On phosphoglycolate phosphatase from Bacteria, a run of helices and the loops beside them form the surface that this binder, a nanobody, covers. That surface is mixed: greasy side chains and prolines lie among acidic and basic ones, so a good partner has to offer both nonpolar packing and well-placed charge. The enzyme removes the phosphate from phosphoglycolate. Everything described here, from the contacts to the effects on binding, was computed by a model and scored; none of it was measured at the bench.

Target sequence: MTSSAPVRAVLFDLDGTLLDTAPDMIGALNALRDERGLEPLPFADLRPFVSHGSVALVRLGFPDATPSEFETLRQRFLELYGARIAEGTRPFPGTEALLDALEERRIPWGIVTNKPTRLTEALLEALELRHRACSVVCGDTFPERKPHPRPLLHAAAEAGAAPTQCLFVGDAQRDVLAARAAQMRALVARFGYIGPEDRVDSWPAHGWIDSPLDVLGWLDREADDPFLRR
Starting nanobody: QVQLVETGGGLVQAGGSLRLSCAASGNLDNILVMGWFRQAPGKQRELVAAITGRGIKLYADSVKGRFTISRDNTKGSVYLQMNSLKPEDTAVYYCAASKLITTEHDEDYWGRGTQVTVSS

Predicted complex (target, then binder):
Amino acid sequence: MTSSAPVRAVLFDLDGTLLDTAPDMIGALNALRDERGLEPLPFADLRPFVSHGSVALVRLGFPDATPSEFETLRQRFLELYGARIAEGTRPFPGTEALLDALEERRIPWGIVTNKPTRLTEALLEALELRHRACSVVCGDTFPERKPHPRPLLHAAAEAGAAPTQCLFVGDAQRDVLAARAAQMRALVARFGYIGPEDRVDSWPAHGWIDSPLDVLGWLDREADDPFLRR
Amino acid sequence: QVQLVETGGGLVQAGGSLRLSCAASGNLDNILVMGWFRQAPGKQRELVAAITGRGIKLYADSVKGRFTISRDNTKGSVYLQMNSLKPEDTAVYYCAASKLITTEHDEDYWGRGTQVTVSS
């Protein structure tokens, strides 16, 4: 075995990495706005915030909500989203081929998301992905969420891989920070939900990808990446 | 920590104009929305105008067509141009920002407010 560990498991963020969830999440926010007599907000303006979850989307949709109104709106958003969980959500182009290739190479893959378990399980079942994942760690699986490393470390253990043998792929700074804290290599999915506040080139990632299939080029890469030595 | 400092308040006659400025400082990462609220004596604080990082603007019905919100992304500054002012616009005007702390939590930051008084 070389001093650089080959990749033995690949762990993914869900929203903005494996799955294009924006149509259903933004659809749910605009359905909530419609219930309140408000015009829809433009998809392009909301898309960069989808990976930040219900708090970000509801705040953008209802910036004047009081704390009690906000939580009511957020719960209604989650109901509306749950009711449409997989209507427009699909894997990003290239994801199915990537997952097939990982499975052909006998490389287990899993999911680490801040999305709640109930919504994650419903979504993965609807897309017939649940049974293929070696691990699914959700936002409420532990008290700690990304960027804390615990969710990633748990997923690595379920995949039977040491952290140094894991590759974590995500579209948010919290994904890179969680991977660094877990001593895993991190890739940024640049096709994901990246907003104007994201300075992606400053994130301490090992690299970035422009398509899901680009992950395959990282599976045999040496651990001699300059970002790894930071 | 975000600190917000309002300037531009004062006394103006009905029909006049004022421009409020809000300077933001500190850690400005992940600010979702900034805006202006106002509170008249004996009234609840109400939204006047808000602007998101992508430039979506929202206005209270009572100020549409008279007030314009804008932002300078490079300075983190937000402005409220108030035209055709009426005595009922008299209030303390507060700059506010909502910042995303975690996927499950945001925090609101408020300025100390600036008085706007519109005399008839």

Residues are numbered sequentially along each chain, not by an antibody scheme. In the starting model, the binder's L32 and V33 in CDR1 lay against the target's F49, A56, R59 and P63. From CDR2, R54 formed a salt bridge with the target's D45, and I56 packed on L41 and D45. CDR3 supplied L100, resting on the target's H52, V55 and A56; T103, hydrogen-bonded to N114; E104, beside R145; and D106, in a salt bridge with R59.

Round 1 tested L100F in CDR3. Predicted binding was much weaker, and the starting design remained the template. L100 had packed on the target's H52, V55 and A56, whereas the model could not place F100 with any confidence. Phenylalanine is also nonpolar but bulkier, so this site may have little room for a larger side chain.

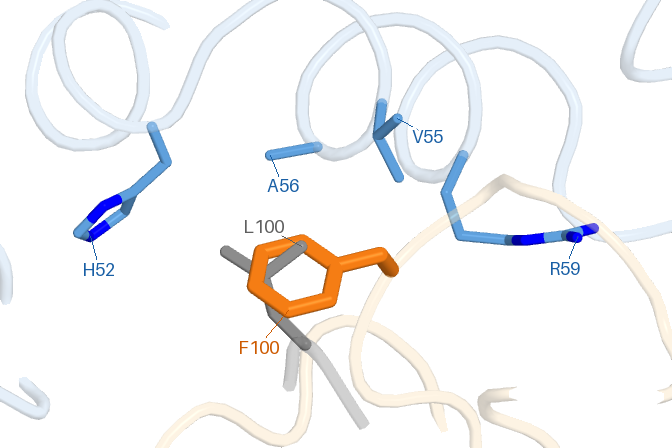
L100F, with the old side chain in gray, the new one in orange and the target's H52, V55, A56 and R59 in blue; the variant is laid onto the earlier pose. Each close-up shows one of several predicted models, with close polar atoms joined by dashes; the description keeps to bonds found in a majority of the models.

Round 2 tested T103K, also in CDR3. It was expected to reduce affinity greatly, so the template did not change. T103 had packed on the target's H52 and R174 and hydrogen-bonded to N114; K103 had no reliable modelled position. A likely reason is charge, since lysine brings a positive group towards the target's R174, which is positive too.

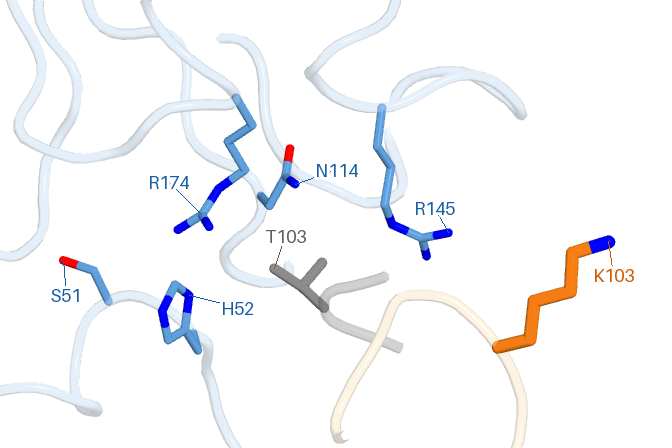
T103K beside the target's S51, H52, N114, R145 and R174, with the variant laid onto the earlier pose.

Round 3 tested G55V in CDR2. Predicted binding was much stronger, and G55V was carried forward into the template. G55 had made no lasting contact with the target, while V55 packed on D45. The binder's V33 also gained L60, although R54 gave up its packing on D45 and P196. Valine gives this position a side chain that glycine lacks, and that added nonpolar surface may be what helped.

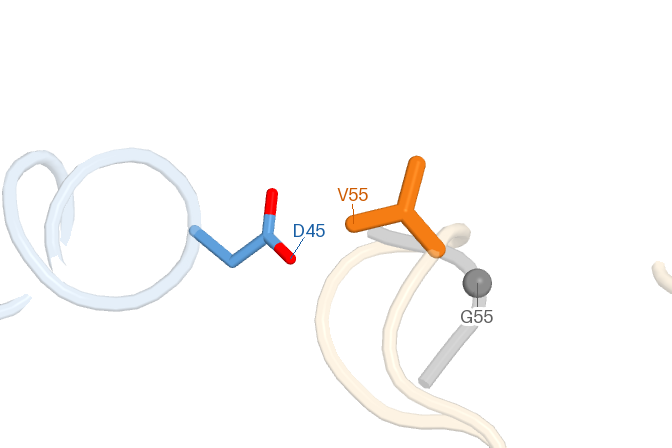
G55V and the target's D45.

Round 4 tested V33W in CDR1. The change was expected to reduce affinity greatly, and the G55V template stood. V33 had packed on the target's R59, L60 and P63; W33 kept R59 and P63 but lost L60. Tryptophan is far larger than valine, and its bulk may not suit this part of the surface.

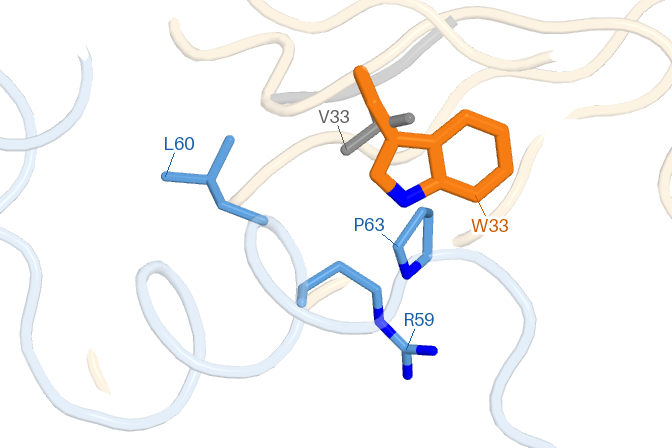
V33W with the target's R59, L60 and P63.

Round 5 joined two substitutions, L32F+T103A, in CDR1 and CDR3. Predicted binding was much weaker, leaving the template as it was. L32 had packed on the target's F49, A56 and R59, and T103 on H52, N114 and R174 with a hydrogen bond to N114. Neither replacement could be placed confidently. Alanine cannot make threonine's side-chain hydrogen bond, which may have contributed, but the pair does not show how the loss divides between the two.

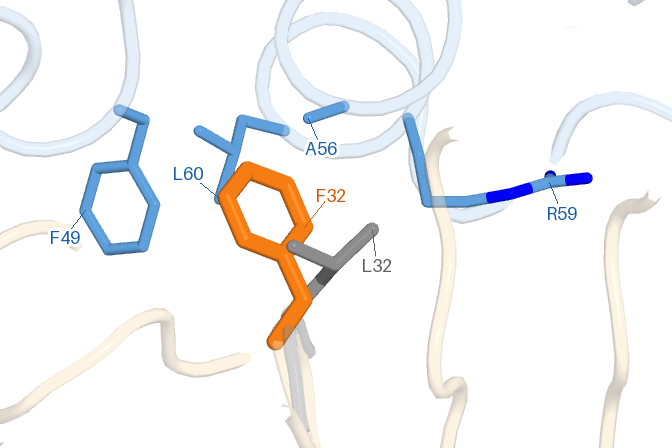
L32F from the L32F+T103A pair, near the target's F49, A56, R59 and L60, laid onto the earlier pose.

Round 6 tested L32M+H105Y, again spanning CDR1 and CDR3. Much weaker binding was predicted, and the template was kept. M32 held on to the target's F49 but lost A56 and R59, while residue 105 only grazed V55 both before and after. The clearest contact change was therefore at position 32, where methionine's longer, more flexible chain may pack less well than leucine, though the two effects were not separated.

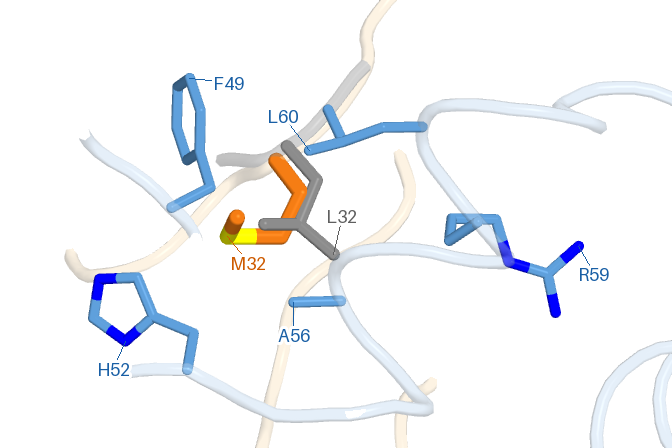
L32M from the L32M+H105Y pair, with the target's F49, H52, A56, R59 and L60.

Round 7 tested V33Q+G53M, in CDR1 and CDR2. The pair was expected to reduce affinity greatly, so the template passed on unaltered. V33 had packed on the target's R59, L60 and P63, and G53 had only a marginal contact with F49. The model settled on no dependable position for either new side chain. Glutamine puts a polar group where valine had made nonpolar contacts, a plausible cost, but G53M may share the blame.

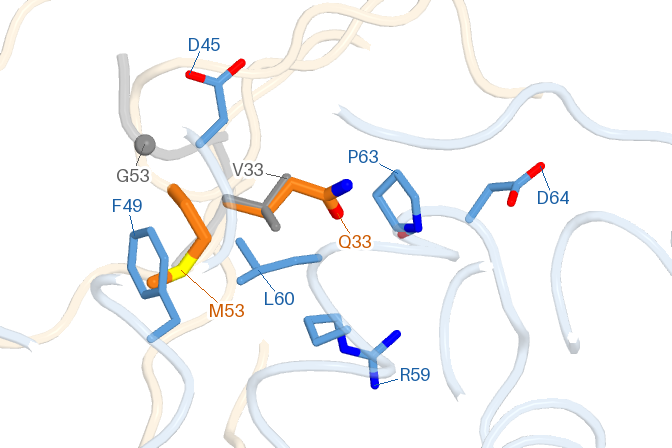
V33Q+G53M near the target's D45, F49, R59, L60, P63 and D64, laid onto the earlier pose.

Round 8 tested R54L+E104V, in CDR2 and CDR3. Predicted binding fell sharply, and the template stayed in place. By this stage R54 had only a slight contact with the target's E197, and L54 had no lasting one. E104 had packed on R145 and formed a salt bridge with it; V104 still packed there, but valine has no charge with which to keep the salt bridge. That loss is a reasonable suspect, though not an isolated one.

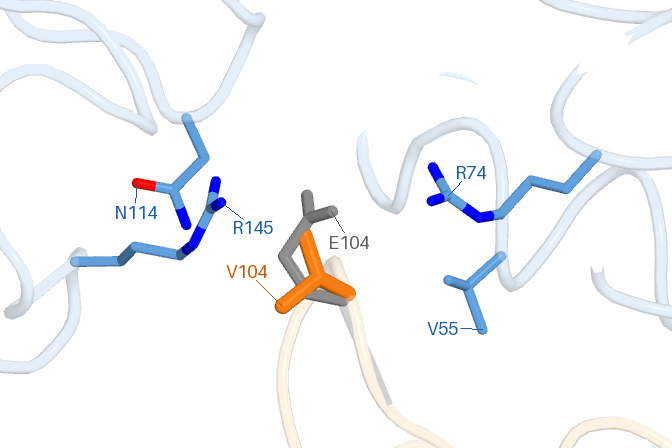
E104V from the R54L+E104V pair, with the target's V55, R74, N114 and R145.

Round 9 tested E104R alone. Affinity was expected to drop greatly, and the template was retained. The salt bridge between E104 and the target's R145 gave way to two positive charges close together. R104 did gain a hydrogen bond to the backbone of the target's G139, but the binder's T103 lost its hydrogen bond to N114. Repulsion between like charges probably accounts for at least part of the decline.

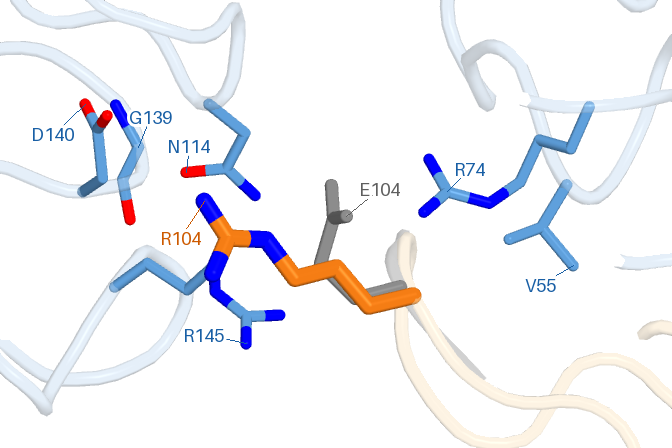
E104R among the target's V55, R74, N114, G139, D140 and R145.

Round 10 tested L32Y in CDR1. Predicted binding was much weaker, so the template was not replaced. L32 had packed on the target's F49, A56 and R59, but Y32 could not be positioned with confidence. Tyrosine is bulkier than leucine and carries a polar hydroxyl, either of which may fit poorly here.

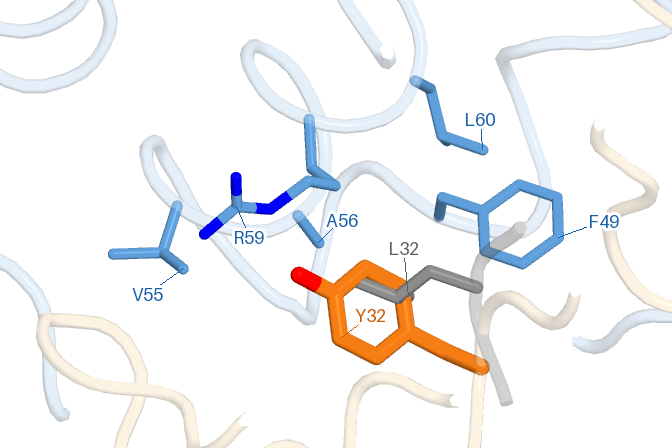
L32Y with the target's F49, V55, A56, R59 and L60.

Round 11 tested L32K at the same position. It too was expected to reduce affinity greatly, and the template held. The leucine's contacts with the target's F49, A56 and R59 were replaced by a side chain with no trustworthy placement. Lysine's positive charge is a poor substitute for a nonpolar group, especially near R59.

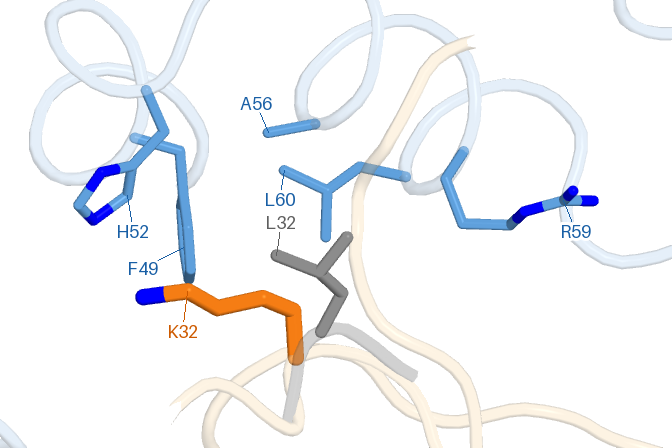
L32K near the target's F49, H52, A56, R59 and L60, laid onto the earlier pose.

Round 12 tested T52V+R54Y, both in CDR2. Predicted binding was stronger, and both substitutions joined G55V in the template. V52 packed on the target's L60, as T52 had. Y54 changed more: where R54 had just brushed E197, the tyrosine packed on P48, F49, G195, P196 and E197. I56 gained P42, while V33 lost L60 and A50 lost P63. Tyrosine's broad aromatic ring plausibly suits a patch with two prolines and a phenylalanine, but the gain belongs to the pair.

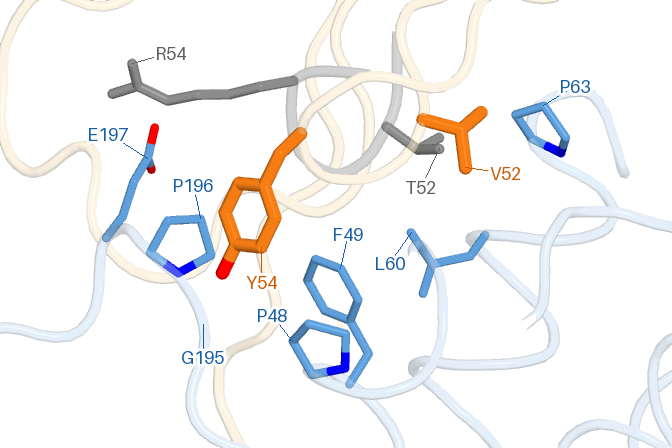
T52V+R54Y with the target's P48, F49, L60, P63, G195, P196 and E197.

Round 13 tested L32N+Y54N, in CDR1 and CDR2. Much weaker binding was predicted, and the template was left alone. L32 had covered the target's F49, A56 and R59, and Y54 had covered P48, F49, G195, P196 and E197; neither asparagine had a confident position. Asparagine is small and polar, so it offers little to replace these nonpolar contacts, though the separate costs remain unknown.

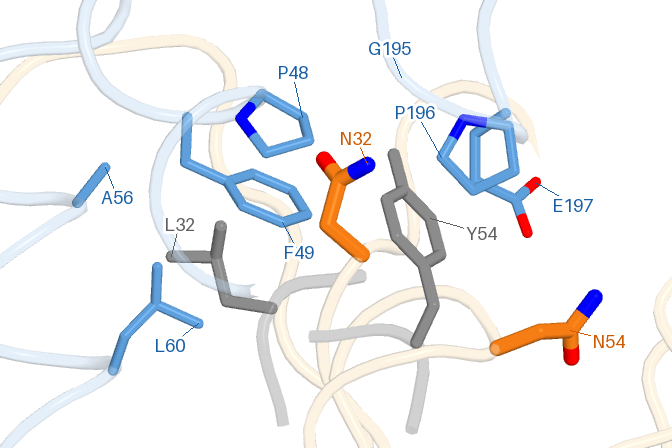
L32N+Y54N with the target's P48, F49, A56, L60, G195, P196 and E197.

Round 14 tested Y54L alone. This was expected to reduce affinity greatly, and Y54 stayed in the template. Of the tyrosine's five target contacts, L54 kept only P196, and the binder's L100 lost A56. Leucine is nonpolar but smaller and has no aromatic ring, which may explain why it covered less of the patch.

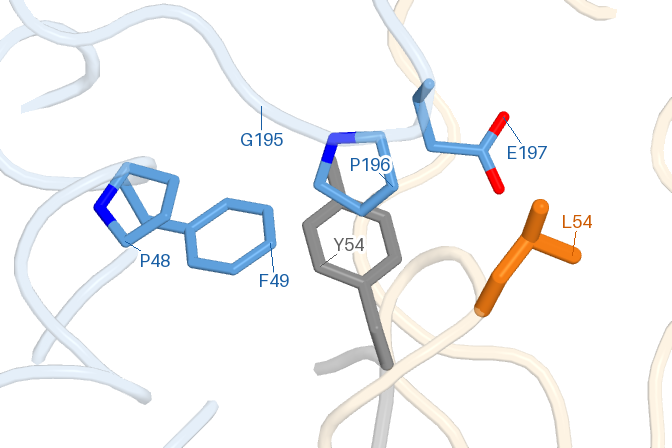
Y54L with the target's P48, F49, G195, P196 and E197.

Round 15 tested D108E in CDR3. Predicted binding was stronger, and the substitution entered the template. Both D108 and E108 made only a faint contact with the target's R59. The charge is the same and the side chain slightly longer, but the contacts do not explain the improvement.

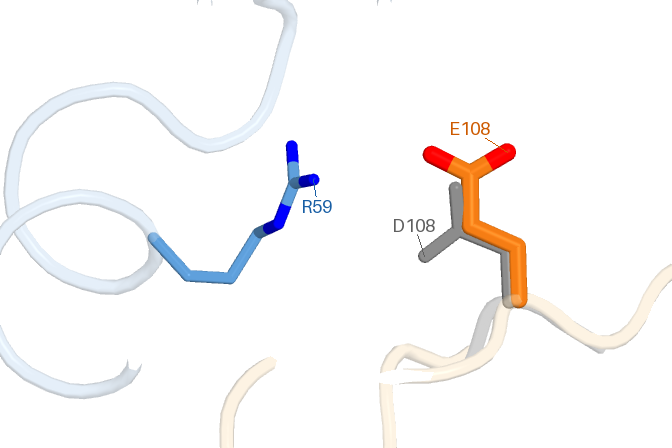
D108E and the target's R59.

Round 16 tested G53T+I56M, both in CDR2. Predicted binding was much weaker, and the template was unchanged. T53 packed on the target's F49, which G53 had barely reached. M56 kept L41 and gained P63 but lost P42 and D45. Nearby, Y54 lost P48 and G195 while gaining D45, V55 gained L41, and F37 lost D64. The new contacts evidently did not compensate in the model, and the pair leaves open which substitution mattered more.

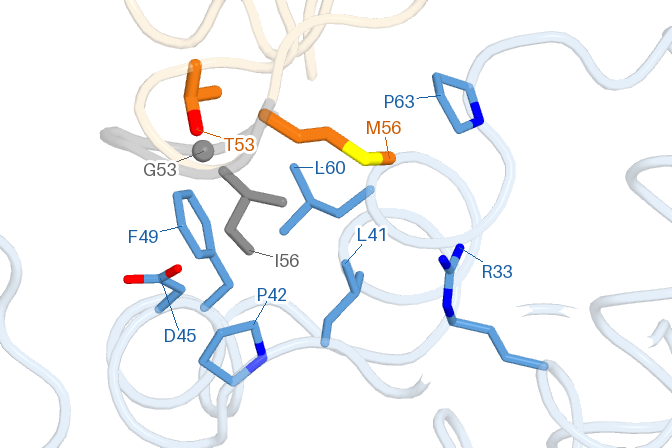
G53T+I56M with the target's R33, L41, P42, D45, F49, L60, P63.

The best design was therefore the start plus T52V, R54Y, G55V and D108E, with predicted binding much stronger than at the outset.

Final nanobody: QVQLVETGGGLVQAGGSLRLSCAASGNLDNILVMGWFRQAPGKQRELVAAIVGYVIKLYADSVKGRFTISRDNTKGSVYLQMNSLKPEDTAVYYCAASKLITTEHDEEYWGRGTQVTVSS

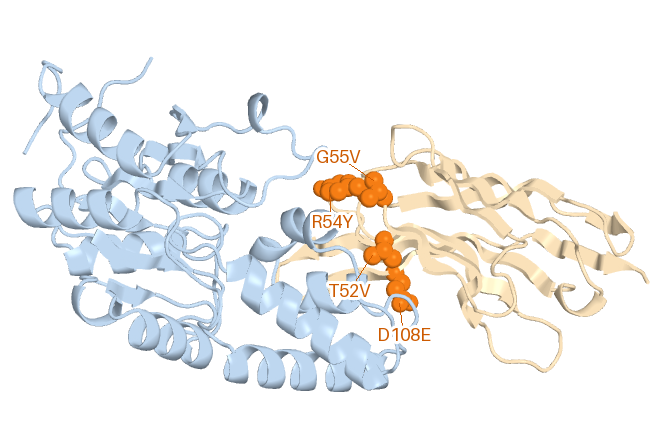
The whole final complex, with the target in pale blue, the binder in pale orange and the side chains that differ from the start as orange spheres.

What this target wants, as far as the predictions go, is a nonpolar core with matched charges around it. At position 32 they favor leucine against the target's F49, A56 and R59: tyrosine and lysine each failed alone, and phenylalanine, methionine and asparagine failed in pairs. Position 33 favors a compact nonpolar valine over tryptophan, and probably over glutamine. Position 100 favors leucine over phenylalanine against H52, V55 and A56.

In CDR2, valine at 55 is clearly favored over glycine, and tyrosine at 54 over leucine, because it spreads across P48, F49, G195, P196 and E197. Valine at 52 came in with that tyrosine, so its own value is uncertain. Isoleucine at 56 and glycine at 53 look worth keeping, though their replacements were tested only in combinations.

Charge matters most clearly near R145, where the predictions favor an acidic residue at 104 and speak against arginine. Threonine at 103 suits H52, N114 and R174, and lysine there is disfavored. D106, untested, pairs with R59 in the final model, as R71 and K75 do with E197. Glutamate at 108 is favored over aspartate for reasons the contacts do not reveal. The main things to avoid are positive charge facing the target's arginines, polar or oversized replacements in the CDR1 core, and the loss of the aromatic ring at 54.